# Changing an antibody Fv against a Bacillota protein

The target is an organic solvent tolerance-like N-terminal domain-containing protein from Bacillota: MSAILAAAKAAAPVKADAVASASLVTDEASLIRAMSKDGTWIILFENDFTTDKELVLEGEFINKEKLDRKIALYTQDENKNVTGSFTLTAPKLTVKSPNTRIQNGTFKGDLYIEAPNVQLRGAKIEGNVYFLNQESQDTFNMDENSSVTGVMELKAE

The starting Fv, numbered sequentially along each chain (H: heavy, L: light, target residues unprefixed), is: VH: DVKLQESGGGSVKLGGSLKLSCVVSGFTFSKYMMSWVRQTPEKRLELVAVINKYGNSMYYPDNVKGRFTISRDNAENTLYLQMSSLKSEDTALYYCARLDVVSGSLPYWGQGTSVTVSS VL: DIQLTQSPASLAVSLGQRATISCRASQSLYKLNKNKLHWYQHKPGQPPKLLIKYAKTLESGVPARFSGSGSGTDFTLNIHPVEEEDTATYYCQHTVDSPSTFGGGTKLEIK

Backbone model:
């Protein structure tokens, strides 16, 4: 993917009062840090990104009295119109953060859901979705604009 | 067998400080979000602080922000509320409570500890 | 902010009769297939107790004589038949949005 796609996102600023609450992914190290306990509740993408590492999303961040976590695979303008959508490619992403939203882009790989109340919002999973326990399956939601190309099944024992 | 036991309440002058404690047993304290809720003399219930299971992310409503600090010691199974710059409207019965991360409801509460702020 | 209005503020009910307590919200509490409305019982000298989650789901150990109903903006807690030990103040709480808030309470007395 080229730097031309990065130019299309210039209108989607990090909000001033949320600067400490968002992490921009620019390389593999910043991606891993953003997904760790030392990240922020919002993970921002402004380009497609590919890694051969298995990713773990963890950390529990309070936003307005509730745990919150968002993988924002999009850019938007001041009127909140989506101006770009991006693909994160990894062999595996394990979600350990409750209340995680994956929003307005594509994850290419296998998604493992350990945490409750994970949501897809305008998001495509190009791969399989595995629930690691019954609660994660029972609380999982996806909106009508989201899709999964592979299987969606419980893998708990 | 879940038990939450608050202590540290009492009478304090306007502008004073007080530290509340809540000792927890009957569940793995370090795995759960915790909160402080108060009941005013008018019997209204108000959330006053929330803390994540690690103790490194917190929430306060505007009326106590900057004056109250929630903290926890997971090794001692203890939740704290440090209150400072106390006002008459802070007079209340203070409960610690476990917060359910999905629903936001409060399935377990302590007995409460009384705080009176007087002039 | 979402206002929760409970009614009545108090009621007295004869033993064995039905108590009906209302909670009305200023906006819908329905989000992601759930009514984010919860009911609590607060007996004098005891900690508050969660009775009902998501408007209708009884918590473990709560007697079947308690039930919840309603959706959107109008919710009801019913107690039938009312027992002596049900003397308490009952609170609704929403968790649909921040700030989460409680209703003003309904005091139930048994004759």
């Amino acid at each position: 993917m080229s730097a031309i796609l990065a130019a299309a996102k210039a209108a989607a600023p990090v909000k001033a009062d949320a600067v400490a609450s968002a992490s921009l992914v620019t390389d593999e190290a910043s991606l891993i840090r953003a997904m760790s306990k030392d990240g922020t509740w919002i993970i921002l993408f402004e380009n497609d990104f590919t890694t051969d590492k298995e990713l773990v999303l963890e950390g529990e961040f309070i936003n307005k009295e509730k745990l919150d976590r968002k993988i924002a695979l999009y850019t938007q303008d001041e009127n909140k119109n989506v101006t770009g959508s991006f693909t994160l490619t990894a062999p595996k992403l394990t979600v350990k953060s409750p209340n995680t939203r994956i929003q307005n882009g594509t994850f290419k790989g296998d998604l493992y859901i350990e945490a409750p109340n994970v949501q897809l919002r305008g998001a495509k999973i190009e791969g399989n979705v595995y629930f690691l326990n019954q609660e994660s399956q029972d609380t999982f939601n996806m909106d009508e604009n989201s899709s999964v190309t592979g299987v969606m099944e419980l893998k708990a024992e | 067998d879940v038990k939450l036991q608050e202590s540290g309440g009492g009478s304090v002058k306007l502008g004073g400080s007080l530290k509340l404690s809540c000792v927890v047993s009957g569940f793995t304290f370090s795995k759960y979000m915790m909160s402080w809720v108060r009941q005013t003399p008018e019997k209204r219930l108000e959330l006053v602080a929330v803390i994540n299971k690690y103790g490194n992310s917190m929430y306060y409503p505007d009326n106590v922000k900057g004056r109250f600090t929630i903290s926890r010691d997971n090794a001692e199974n203890t939740l704290y509320l440090q209150m400072s710059s106390l006002k008459s409207e802070d007079t209340a019965l203070y409960y610690c409570a476990r917060l359910d991360v999905v629903s936001g409801s409060l399935p377990y509460w302590g007995q409460g500890t009384s705080v009176t702020v007087s002039s | 902010d979402i206002q929760l209005t409970q009614s009545p503020a108090s009621l007295a009910v004869s033993l064995g009769q039905r108590a009906t307590i209302s909670c009305r919200a200023s906006q819908s509490l329905y989000k992601l297939n759930k009514n984010k409305l919860h009911w609590y019982q607060h007996k004098p000298g005891q900690p508050p107790k969660l009775l009902i989650k998501y408007a209708k789901t009884l918590e473990s150990g709560v007697p079947a004589r308690f039930s919840g109903s309603g959706s959107g903006t109008d919710f009801t807690l019913n107690i039938h038949p009312v027992e002596e030990e049900d003397t308490a103040t009952y609170y609704c709480q929403h968790t649909v949005d921040s700030p989460s808030t409680f209703g003003g309470g309904t005091k139930l007395e048994i004759k």

All structures and binding effects here are model predictions, and experiments might show something different.

## 1. What do H:M33→L, H:S57→D, H:Y59→S and H:V101→P do together?

In the starting template, H:M33 touches I62 and L67, H:S57 contacts F61 and hydrogen-bonds to I62's backbone, and H:Y59 lies against K64 and E65. H:V101 meets L67 and P98, and its backbone bonds to N99.

The calculation strongly disfavors this mutant and cannot place it reliably. Proline may distort CDR-H3, but no single change can be blamed.

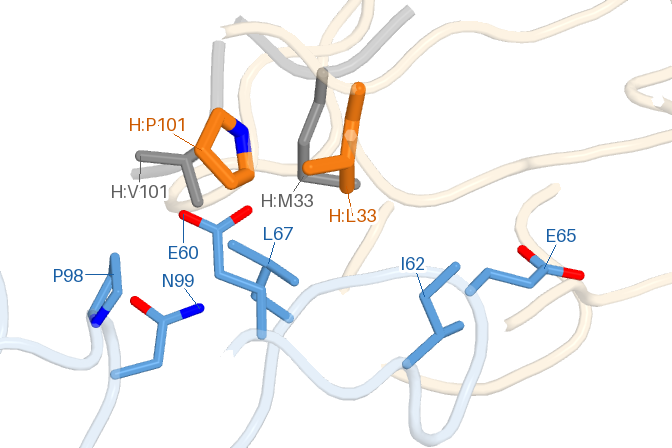
H:V101→P and H:M33→L are shown with I62, L67, P98 and N99, with old side chains gray, new ones orange and target residues blue. Dashes in these pictures mark polar contacts in a single prediction; the description keeps to bonds found in a majority of the models.

## 2. How does H:S103→T fare?

H:S103, in CDR-H3, has no lasting target contact. The calculation is indifferent to the change. Threonine also stays clear, which probably explains the tolerance, although H:V50 loses touch with I62.

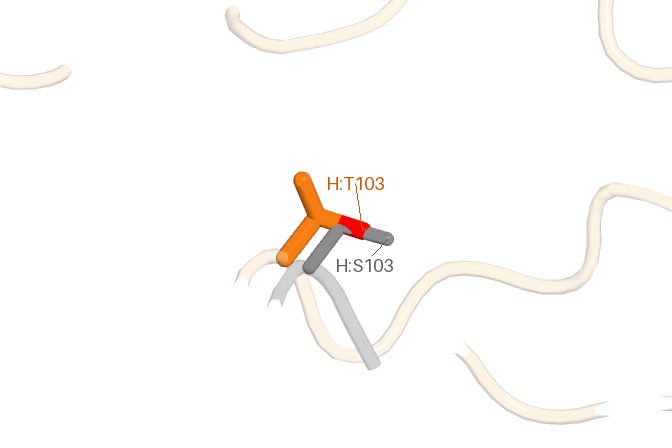
H:S103→T is shown, with no target residue near enough to draw.

## 3. What happens with L:S98→K?

This CDR-L3 serine nestles against K64 and E65, hydrogen-bonding to K64's backbone and to E65.

The mutant is heavily disfavored. Lysine keeps none of those contacts, though L:L32 now reaches Q119. A long, positive side chain probably suits neither the short hydrogen bonds nor the neighboring K64.

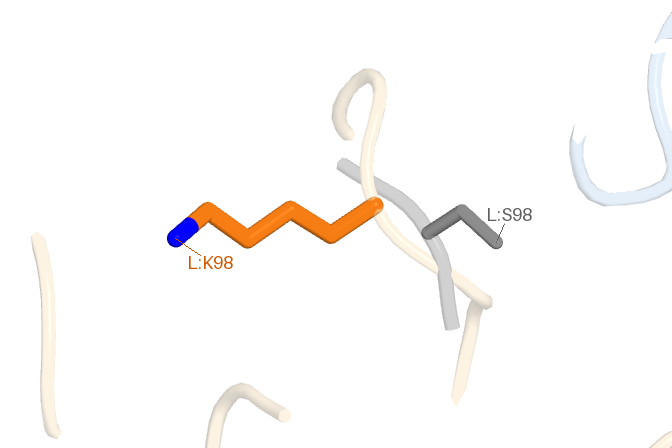
L:S98→K is shown with the old binder overlaid on the new pose and no target residue within drawing range.

## 4. And with L:S98→R?

Arginine replaces the same serine, the partner of K64 and E65. Again the calculation comes down strongly against the mutant, this time without a trustworthy pose. Both results suggest that long, positive residues fit poorly here, despite the acidic E65 nearby.

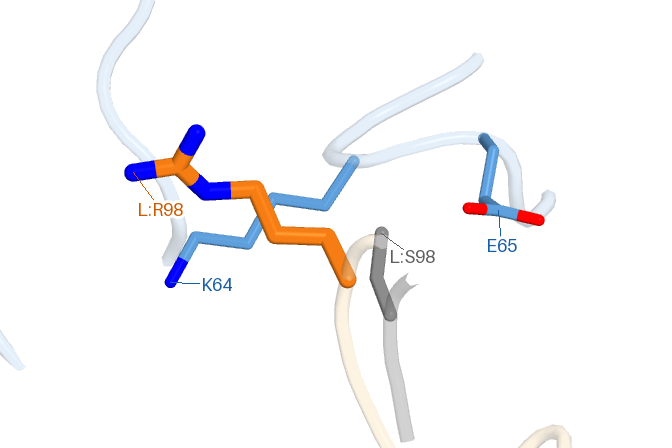
L:S98→R is shown beside K64 and E65.

## 5. What comes of pairing H:Y54→W with H:S57→N?

Within CDR-H2, H:Y54 rests against K37 and E60, while H:S57 contacts F61 and bonds to I62's backbone. The pair is sharply disfavored. With no dependable pose, the contacts cannot say which change is responsible.

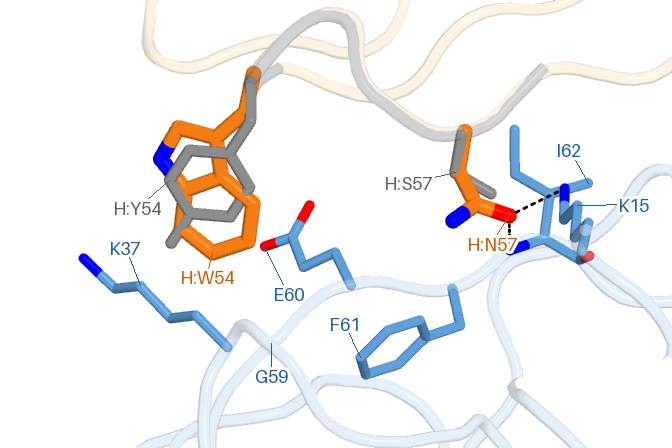
H:Y54→W and H:S57→N appear with K37, E60, F61 and I62.

## 6. What does H:Y54→D do?

An acid replaces the ring that leans on K37 and E60. The calculation has no real preference. Aspartate only grazes K37 and leaves E60, suggesting that the ring's contacts are dispensable.

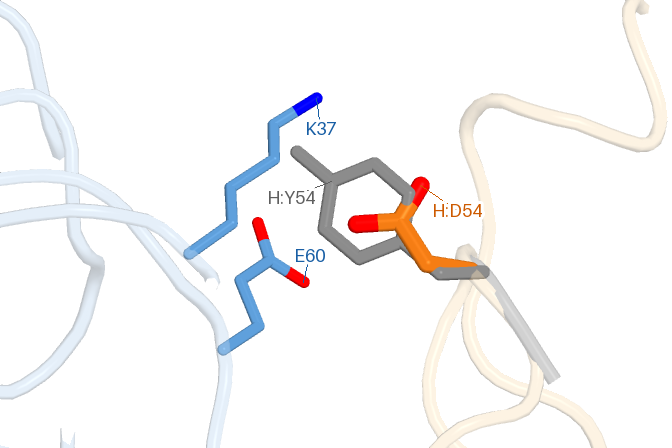
H:Y54→D is shown with K37 and E60.

## 7. What about H:Y54→F?

This removes only the hydroxyl from the tyrosine beside K37 and E60. The mutant comes out level with the template. Phenylalanine keeps both contacts, so the hydroxyl seems to add little.

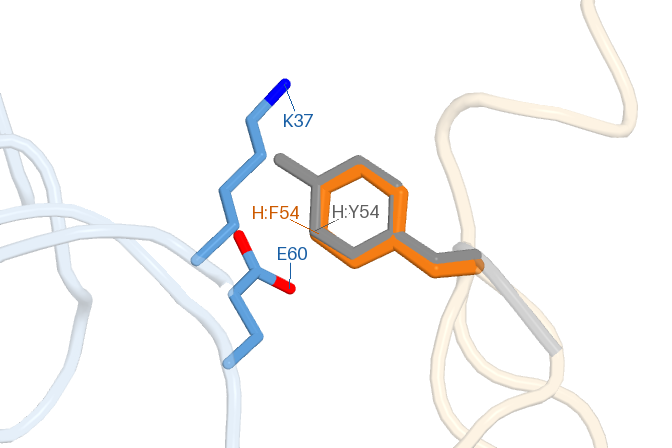
H:Y54→F is shown next to K37 and E60.

## 8. How do H:S57→Q, H:S103→T, H:G104→D and L:V96→G combine?

H:S57 engages F61 and I62, H:S103 and H:G104 have no steady partners, and L:V96 brushes K66.

The calculation favors this mutant, which becomes the template. H:Q57 keeps serine's contacts, H:T103 stays free, L:G96 still skims K66, and H:D104 now lies against K66. Elsewhere, L:L32 gains Q119, H:V50 loses I62, and L:S98 loses its bond to E65. An acid beside a lysine is a plausible benefit, but this combination cannot isolate it.

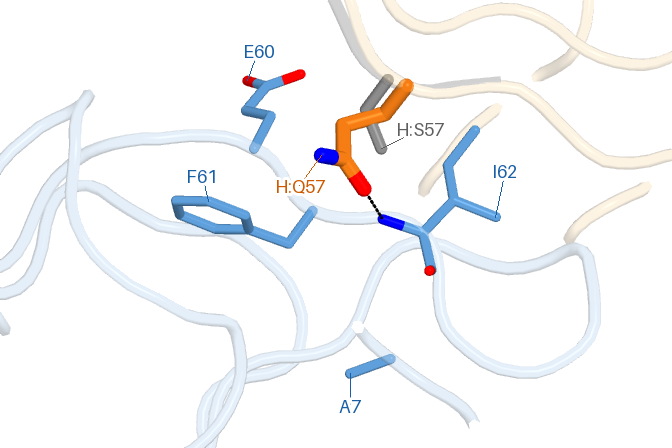
H:S57→Q is shown with E60, F61 and I62.

## 9. What follows from H:Y59→S and L:L32→G?

H:Y59 lies along K64 and E65, and L:L32, in CDR-L1, touches Q119.

The pair is neither favored nor disfavored, so the template stays. H:S59 gives up K64 but bonds to E65's backbone, L:G32 just brushes N141, and H:V50 meets I62 and E65. The gains may offset the losses.

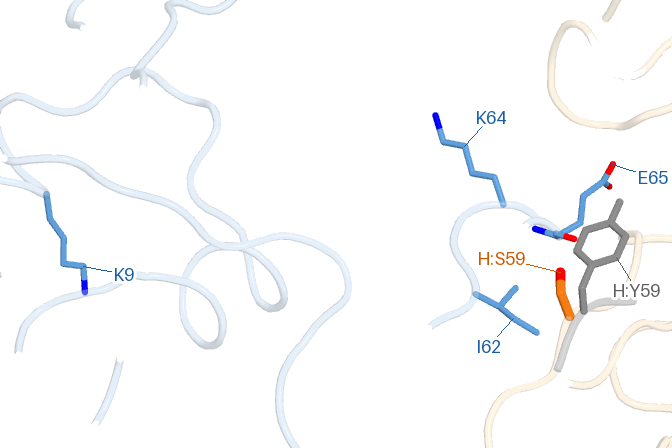
H:Y59→S is shown with I62, K64 and E65.

## 10. What is the effect of H:N52→Y, H:Q57→V, H:Y59→G and H:V102→N?

H:N52 touches I62 and bonds to E60's backbone, H:Q57 holds F61 and I62, and H:Y59 meets K64 and E65. H:V102 touches P116, and its backbone bonds to N117.

This mutant is strongly disfavored, and its placement is uncertain. Removing the polar side chains at H:52 and H:57 could cost backbone hydrogen bonds, though the individual effects are unknown.

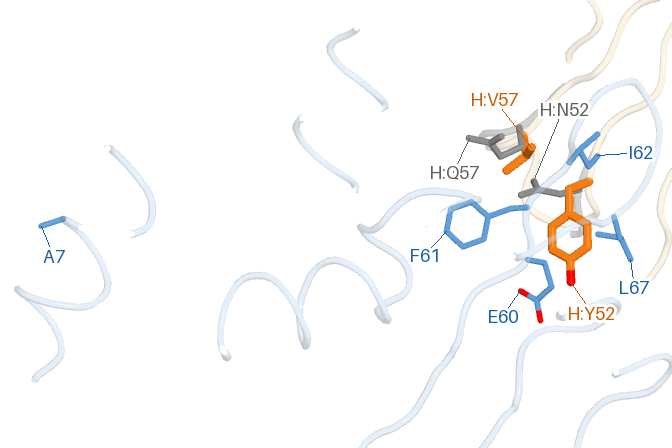
H:Q57→V and H:N52→Y appear with E60, F61, I62 and L67.

## 11. Does L:K31→N matter?

L:K31 sits in CDR-L1 without a stable target contact. The change is favored by the calculation and joins the template. Asparagine makes no lasting contact either, so the contacts leave this gain unexplained.

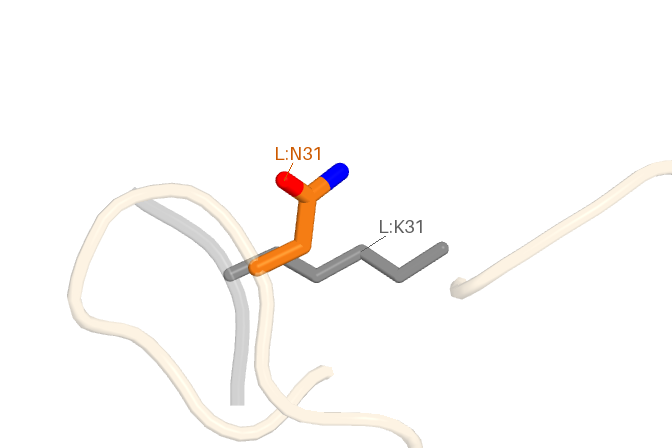
L:K31→N is shown, with no target residue close enough to include.

## 12. Where does L:T95→R lead?

The backbone of L:T95, in CDR-L3, hydrogen-bonds to K66.

The calculation disfavors the change by a wide margin. Arginine bonds to E65's backbone instead, while the bonds from H:Q57 to I62 and from L:S100 to E65 disappear. Its bulk and charge near K66 may shift the whole target loop.

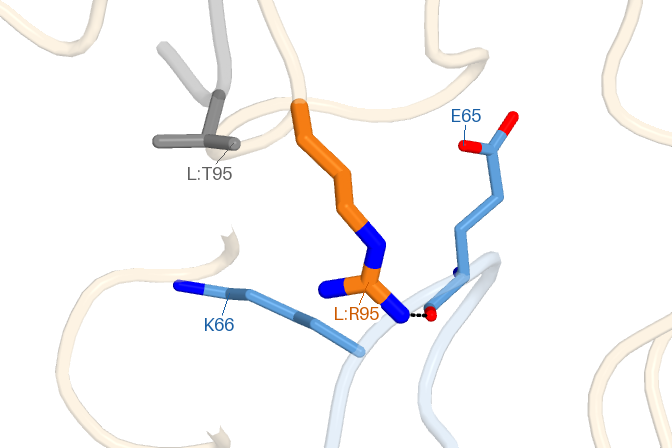
L:T95→R is shown with E65 and K66.

## 13. How does H:L99→R turn out?

H:L99, in CDR-H3, makes no persistent target contact. This mutant is favored and takes over as the template. Arginine reaches E65 and forms a salt bridge, probably because it adds both length and a complementary charge.

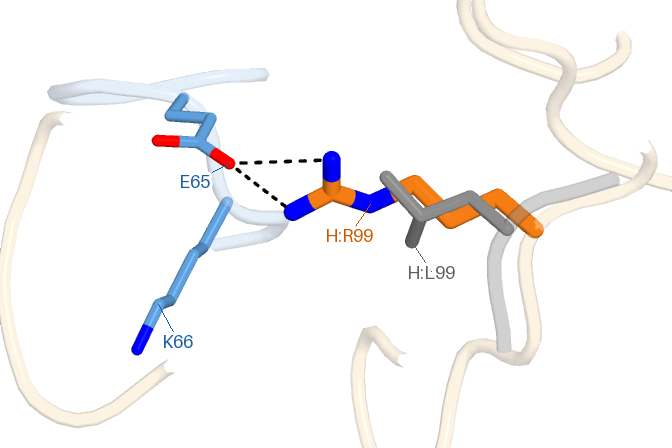
H:L99→R is shown alongside E65 and K66.

## 14. What do H:Y54→W and H:Q57→S do together?

H:Y54 now covers K37, G59 and E60, while H:Q57 touches F61 and bonds to I62's backbone.

The calculation favors the pair, and both changes are carried forward. Tryptophan meets the same residues as tyrosine, and the restored serine keeps I62 but releases F61. The broader ring may fit better, though neither change is tested alone. Since tryptophan also appears in mutant 5, the trouble there may lie with H:N57 or the different template.

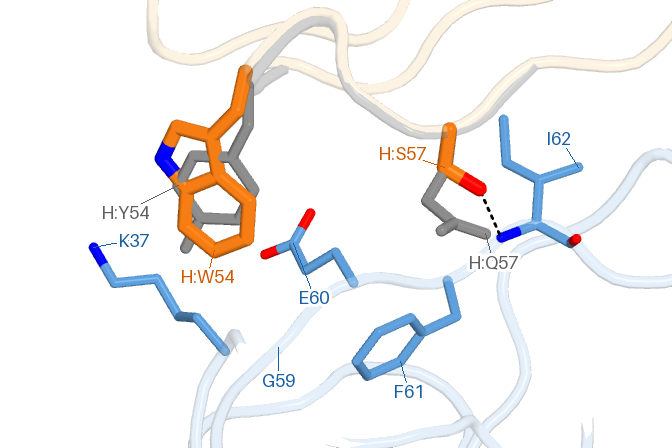
H:Y54→W and H:Q57→S appear with K37, G59, E60, F61 and I62.

## 15. What does H:Y59→A change?

Alanine replaces the ring lying against K64 and E65.

The calculation finds little difference, and the template keeps tyrosine. Alanine only skims I62 and E65, but H:V50 contacts both, perhaps compensating. Meanwhile, H:R99 sits close to the like-charged K66, and L:T95 loses its bond to that lysine.

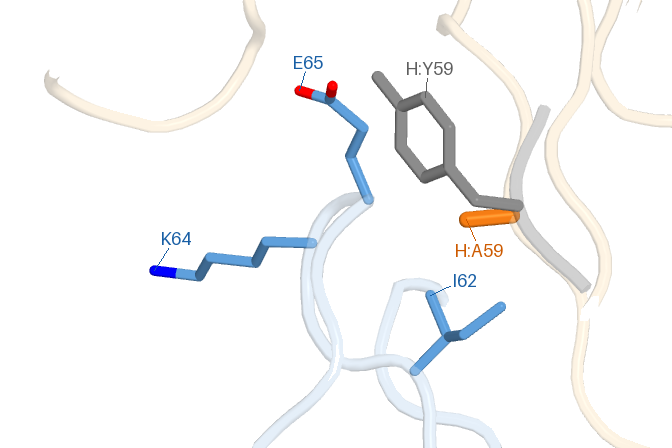
H:Y59→A is shown with I62, K64 and E65.

## What does this target want?

Mutant 14 is the best design, strongly favored over the start and with a confidently predicted interface. It carries H:Y54→W, H:L99→R, H:S103→T, H:G104→D, L:K31→N and L:V96→G.

Its sequence is: VH: DVKLQESGGGSVKLGGSLKLSCVVSGFTFSKYMMSWVRQTPEKRLELVAVINKWGNSMYYPDNVKGRFTISRDNAENTLYLQMSSLKSEDTALYYCARRDVVTDSLPYWGQGTSVTVSS VL: DIQLTQSPASLAVSLGQRATISCRASQSLYNLNKNKLHWYQHKPGQPPKLLIKYAKTLESGVPARFSGSGSGTDFTLNIHPVEEEDTATYYCQHTGDSPSTFGGGTKLEIK

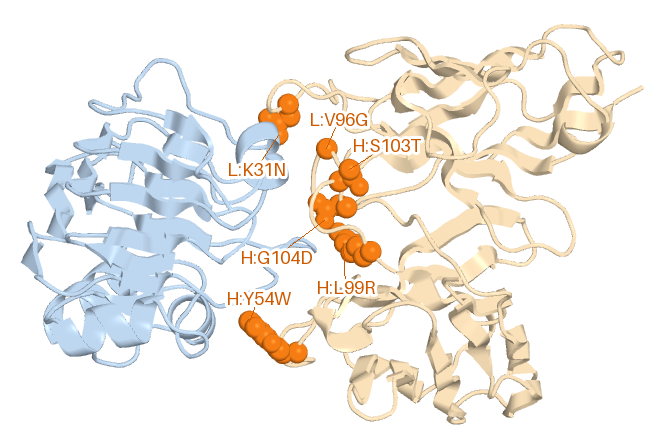
The final complex shows the target in pale blue, the binder in pale orange and side chains that differ from the start as orange spheres.

The predictions favor a binder that grips the target's E60–L67 loop. Compact polar residues at H:N52, H:S57 and L:S98 hydrogen-bond to its backbone, while L:S100 and L:T95 bond to E65 and K66. Charges are matched, with H:K53 at E60, H:R99 at E65 and H:D104 by K66. Of these, only the arginine is tested alone. Nonpolar H:M33, H:V101 and H:V102 cover I62, L67, P98 and P116.

There is more freedom at H:54, which takes aromatic or acidic residues, and at H:59, which can shrink. The favored design also has asparagine at L:31, for reasons that remain unclear. The clearest things to avoid are long, positive side chains at L:98 and L:95, beside K64 and K66. Against this loop, the predictions reward a positive charge where it can pair with an acid while leaving the surrounding hydrogen bonds intact.